# Mutating a nanobody against a bacterial deaminase domain protein

A leucine with a glutamate beside it marks a largely helical site on the target, a bacterial CMP/dCMP-type deaminase domain-containing protein. The binder is a 119-residue nanobody.

Target sequence: MDEIQQYTALISEIIKKQSVILGPEIAILKARSVNGLMVDNDGKVTGVGNNPKETLQSLVDQYVELSGQIVKNALGSIFAKYPNITINK

Starting nanobody: QVQLQESGGGLVQAGGSLRLSCAASGSVSSINVTGWYRQAPGKEREFVAAIFGRGDLLYRDSVKGRFTISRDNAKNTVYLQMNSLKPEDTAVYYCAARVARGDTLEPYWGQGTQVTVSS

In silico complex, binder last:
Amino acid sequence: MDEIQQYTALISEIIKKQSVILGPEIAILKARSVNGLMVDNDGKVTGVGNNPKETLQSLVDQYVELSGQIVKNALGSIFAKYPNITINK
Amino acid sequence: QVQLQESGGGLVQAGGSLRLSCAASGSVSSINVTGWYRQAPGKEREFVAAIFGRGDLLYRDSVKGRFTISRDNAKNTVYLQMNSLKPEDTAVYYCAARVARGDTLEPYWGQGTQVTVSS
């Protein structure tokens, strides 16, 4: 799986998890506010932009701003699947 | 547990205004986000607006500029001020609160209030 595919998969899992926590409408609306991130009405990631690491960081920051510690707790198991990808916490 | 009671629905002419209220009781200190959803006959329930405990607001694009969500923390009540109402805003409006529980938010729903906008 190449680097873009890894970031796309990770971002998709984060959006899916947040859709469970916040409801899909709120999760998708927030994801669409992230520069470079393209998400369709079903929550499918169709683009991650020119700098996927910055896209990922911005997405996580947006969800942490809304839900705080719940987001941090929910993300640990997701990031464990992608050991080469890290962000500022 | 959280209980939600909506009020303020009714019949109004197009161009008119209504204010919906969602009064919360029970374990209200744990509410992370309160939102309004609506469902018209024969359609799926759709998101309208939300207010978060930290104050962030979200709106469905079709209601931006016409609807305003707000909160009175002293009364544990969230309001939806609906201005410039259109017949397509006709629906049952539901309040939903998502309450922090462990690593997730548990949803609680009100019973709904009817809004009818006549042309």

All structures here are computed, and each mutation's effect is inferred from those predictions rather than measured. Residues are numbered sequentially along each chain, not by an antibody scheme. Each step mutates the parent sequence, meaning the best design so far.

## Step 1: L58T

Binder L58, in CDR2, rests against target I26 and K30. With L58T applied, predicted binding is reduced, and L58 stays. The variant has no reliable pose, but the shorter, more polar threonine plausibly covers this surface less well.

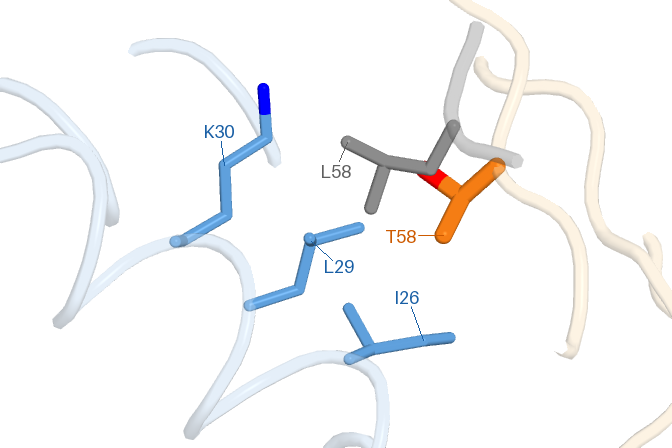
L58T near target I26, L29 and K30, with the old side chain gray, the new one orange and target residues blue. The close-ups each come from a single predicted structure, whose polar contacts are dashed; the text goes by what most predictions agree on, which may be fewer bonds.

## Step 2: D56V

Binder D56, in CDR2, touches target L66 and lies close to the similarly charged target E65. Relative to the parent sequence, D56V is predicted to bind far better, and it is carried forward.

V56 packs against both target residues. Binder R54 gains contact with target S67, binder L58 trades target I26 for L66, and binder L105 leaves target I70. The likely benefit is that a nonpolar contact replaces a repulsion between carboxylates.

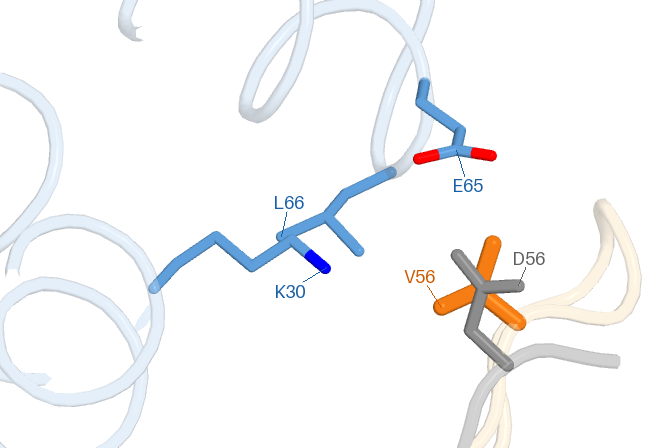
D56V with target K30, E65 and L66.

## Step 3: F52P

Binder F52, in CDR2, lies against target L22 and L66. The F52P variant shows greatly reduced binding in the prediction and is set aside. No dependable pose emerges. Proline restricts the backbone and lacks an amide hydrogen, so it may distort CDR2.

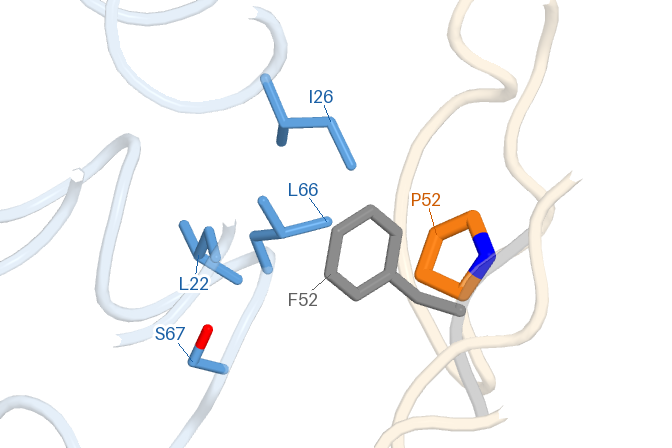
F52P with target L22, I26, L66 and S67.

## Step 4: D103F

Binder D103, in CDR3, only grazes target I21, I70, N73 and A74. The D103F variant is modelled as a worse binder than the parent sequence and is dropped. F103 packs against target N73 alone, so the ring probably finds too little nonpolar surface to bury itself.

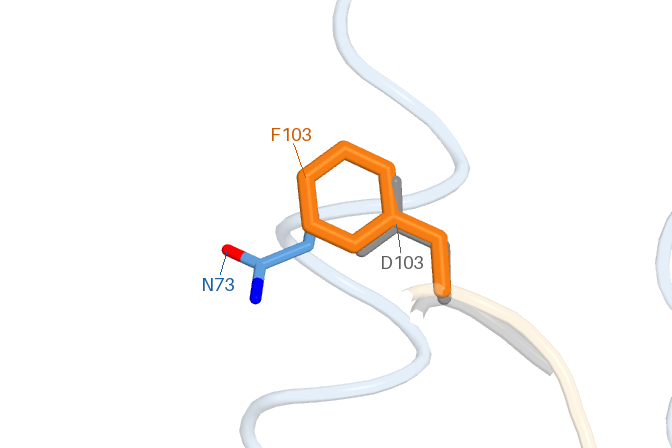
D103F beside target N73.

## Step 5: L58F

Binder L58 now contacts target K30 and L66. With L58F applied, binding is expected to weaken, so leucine remains.

The ring reaches target I26, L29, K30 and L66, while binder F52 gains target I26 and binder L105 gains target I70. However, binder R54 loses its hydrogen bond to the target E65 backbone and its contact with target S67, and binder V56 parts from target E65. The added bulk seems to win packing at the expense of its CDR2 neighbours.

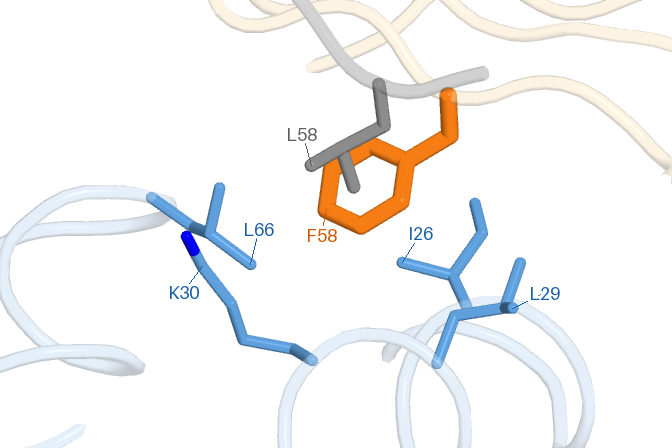
L58F among target I26, L29, K30 and L66.

## Step 6: G53R

Binder G53, in CDR2, makes no consistent contact with the target. Relative to the parent sequence, G53R is predicted to bind better, and it joins D56V.

R53 has no lasting target contact either, but binder N32, in CDR1, gains a hydrogen bond to target S67, and binder L58 reaches target L29. The effect appears indirect, perhaps because replacing a flexible glycine steadies the loop.

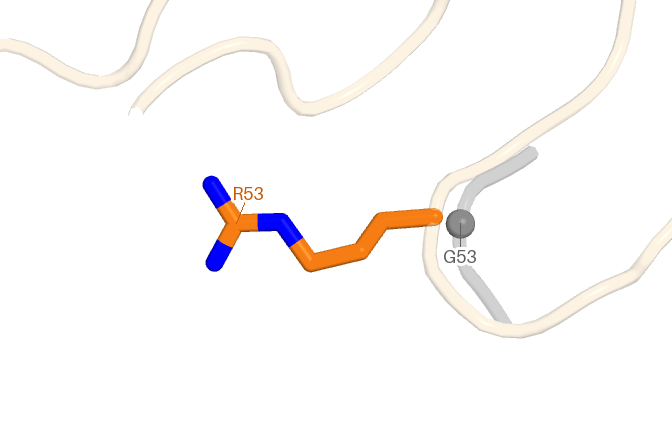
G53R, with no target residue near enough to be drawn.

## Step 7: F52Y

In the new parent sequence, binder F52 meets target L22, I26 and L66. The F52Y variant shows sharply reduced computed binding and is discarded. It cannot be placed with confidence, though one possibility is that this nonpolar patch offers the added hydroxyl neither room nor a partner.

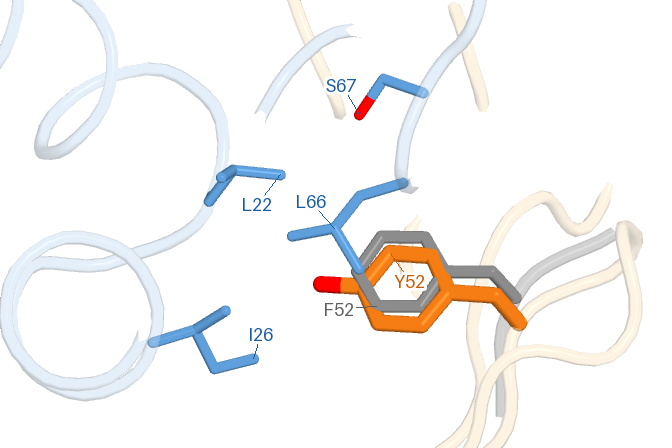
F52Y with target L22, I26, L66 and S67.

## Step 8: F52M

Methionine replaces the same binder ring, which sits against target L22, I26 and L66. The F52M variant is predicted to be a far worse binder than the parent sequence and is not kept. Its pose is uncertain, so contacts offer no explanation, but hydrophobic character alone is apparently insufficient here.

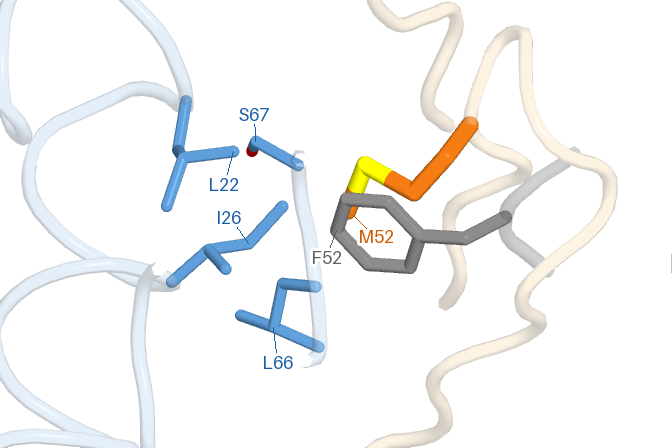
F52M with target L22, I26, L66 and S67.

## Step 9: D103Q

Binder D103 now leans on target N73. With D103Q applied, predicted binding is roughly maintained, and the parent sequence stands. Q103 keeps that contact and adds a hydrogen bond to the target N73 backbone, while binder N32 loses its bond to target S67. The changes may offset each other.

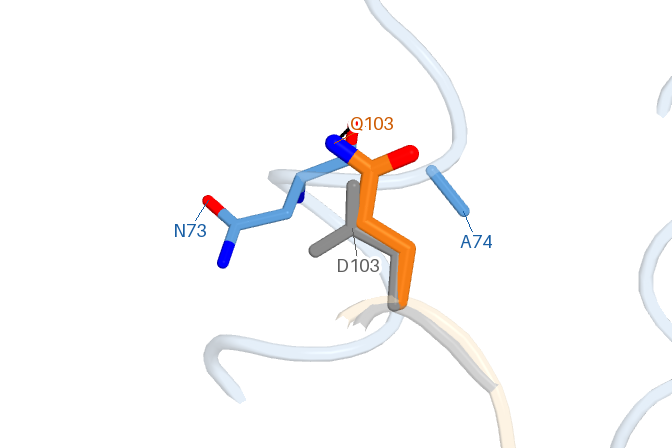
D103Q beside target N73 and A74.

## Step 10: D103S

Serine shortens binder D103 and removes its charge next to target N73. Relative to the parent sequence, D103S is expected to bind about the same, and it is not adopted. S103 touches target N73 and A74, and the bond from binder N32 to target S67 again disappears. The position seems to tolerate polar side chains of different lengths.

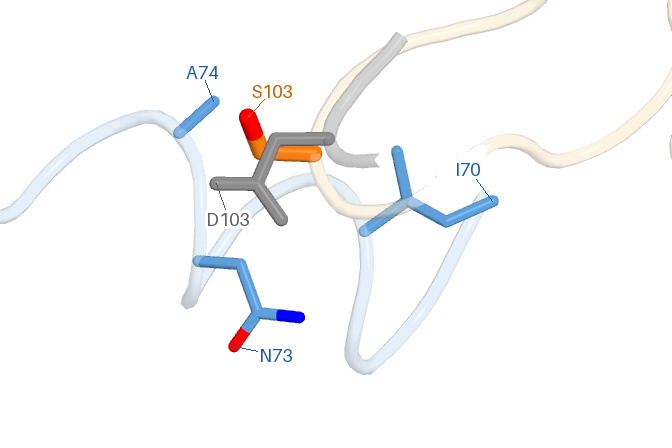
D103S with target I70, N73 and A74.

## Step 11: L105H

Binder L105, in CDR3, contacts target I21. The L105H variant shows essentially unchanged binding in the model, so leucine is retained. H105 lies against target V20 instead, and binder D103 loses contact with target N73. One modest contact apparently substitutes for another.

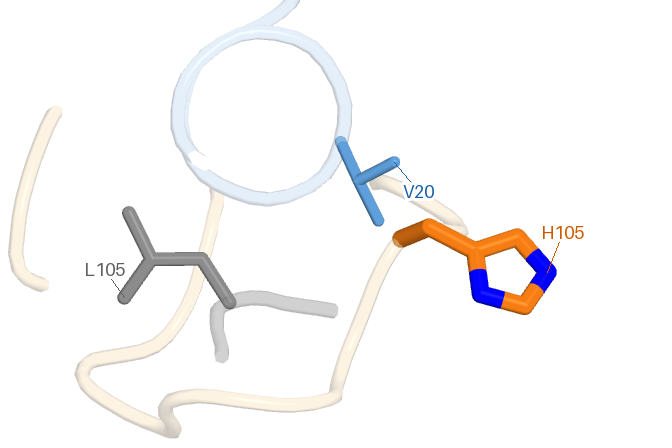
L105H near target V20, with the old binder laid onto the new pose.

## Step 12: R98L

Binder R98, in CDR3, packs against target L22 and hydrogen-bonds to its backbone. The R98L variant is computed to be a worse binder than the parent sequence, and arginine stays.

L98 still touches target L22, but its side chain cannot form the hydrogen bond, which probably accounts for the decline. Binder N32 also loses its bond to target S67, and binder R54 leaves target G68.

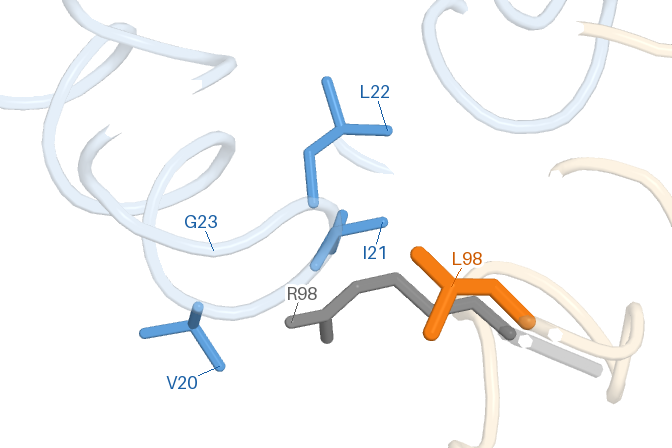
R98L with target V20, I21, L22 and G23.

## Step 13: A100S

Binder A100, in CDR3, just brushes target I70. With A100S applied, modelled binding is about the same, and the parent sequence is kept. S100 makes similarly faint contact. Binder D103 gains a hydrogen bond to target N73 as binder N32 loses its bond to target S67, suggesting an even exchange.

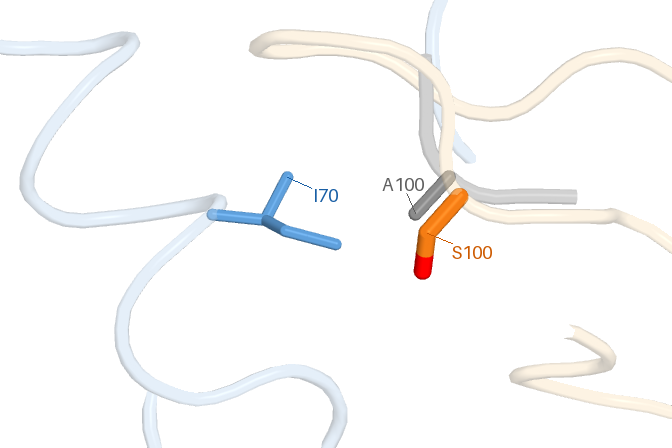
A100S beside target I70.

## Step 14: T104W

Binder T104, in CDR3, makes only glancing contact with target I21 and I70. Relative to the parent sequence, T104W is predicted to bind far worse and is dropped.

W104 settles against target V20, and binder N32 loses its bond to target S67. That bond also vanishes in neutral variants, so it hardly explains so large a decline. The bulky indole may disturb how CDR3 sits.

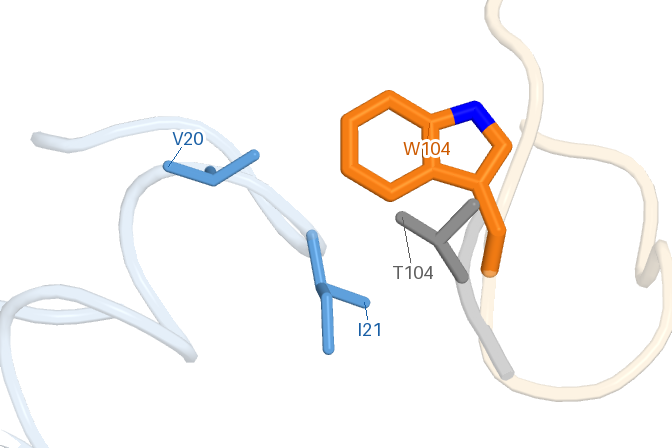
T104W with target V20 and I21.

## Step 15: F52A

Alanine removes the ring of binder F52, which contacts target L22, I26 and L66. The F52A variant shows improved predicted binding and becomes the parent sequence.

A52 touches only target L66. Binder N32 now hydrogen-bonds to the backbone of target S67, replacing its earlier bond to that residue, and binder R54 gains a bond to the target V64 backbone. A small side chain may let the loops settle against the target's main chain. Tyrosine and methionine would remain too bulky for this, while proline would constrain the loop.

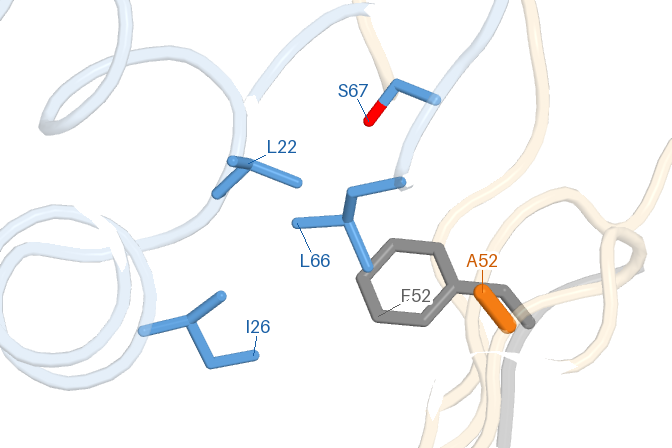
F52A with target L22, I26, L66 and S67.

## Step 16: A100Y

Binder A100 still scarcely reaches target I70. The A100Y variant is predicted to be a far worse binder than the parent sequence, so alanine remains. No trustworthy pose results. Since serine is tolerated here, the size of tyrosine is the likelier problem than its hydroxyl.

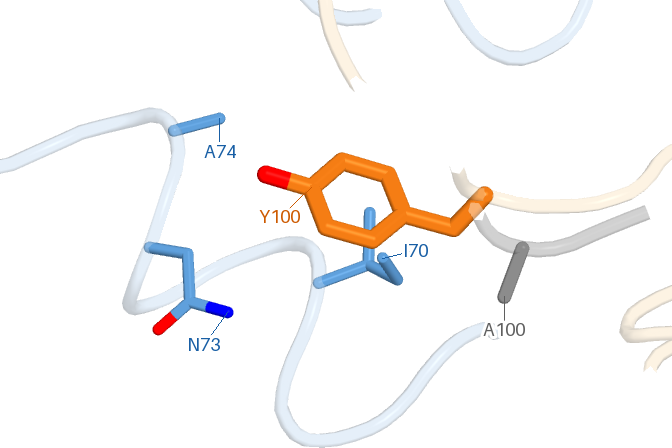
A100Y near target I70, N73 and A74, with the variant laid onto the earlier design's pose.

## What this target wants from a binder

The best design overall is F52A/G53R/D56V. It is predicted to bind far better than the start, with a confidently modelled interface.

Final sequence: QVQLQESGGGLVQAGGSLRLSCAASGSVSSINVTGWYRQAPGKEREFVAAIARRGVLLYRDSVKGRFTISRDNAKNTVYLQMNSLKPEDTAVYYCAARVARGDTLEPYWGQGTQVTVSS

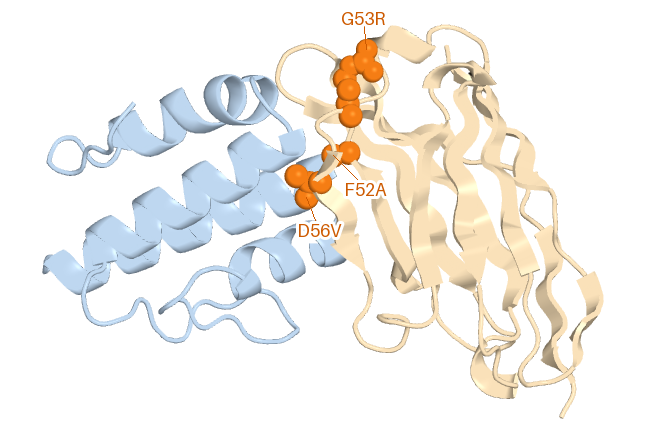
The final complex, with the target pale blue, the binder pale orange and the F52A/G53R/D56V side chains as orange spheres.

The predictions favor nonpolar packing supported by hydrogen bonds to the target's backbone. Binder framework residue F47 covers target E25, I26 and L29, while binder A52, V56 and L58 gather around target L66. Binder R98 bonds to the main chain of target L22, binder R54 to that of target V64 and E65, and binder N32 to that of target S67. Binder N32, F47 and R54 are never mutated, so their importance rests on modelled contacts alone.

In the binder's CDR2, the predictions favor a small alanine at 52, arginine over glycine at 53, an uncharged valine at 56 and a medium-sized leucine at 58. In CDR3 they favor arginine at 98, and tolerate alanine or serine at 100, several polar residues at 103, and leucine or histidine at 105. They disfavor a negative charge beside target E65, proline or larger side chains at binder position 52, threonine at 58, and the bulky aromatics tried at 58, 100, 103 and 104.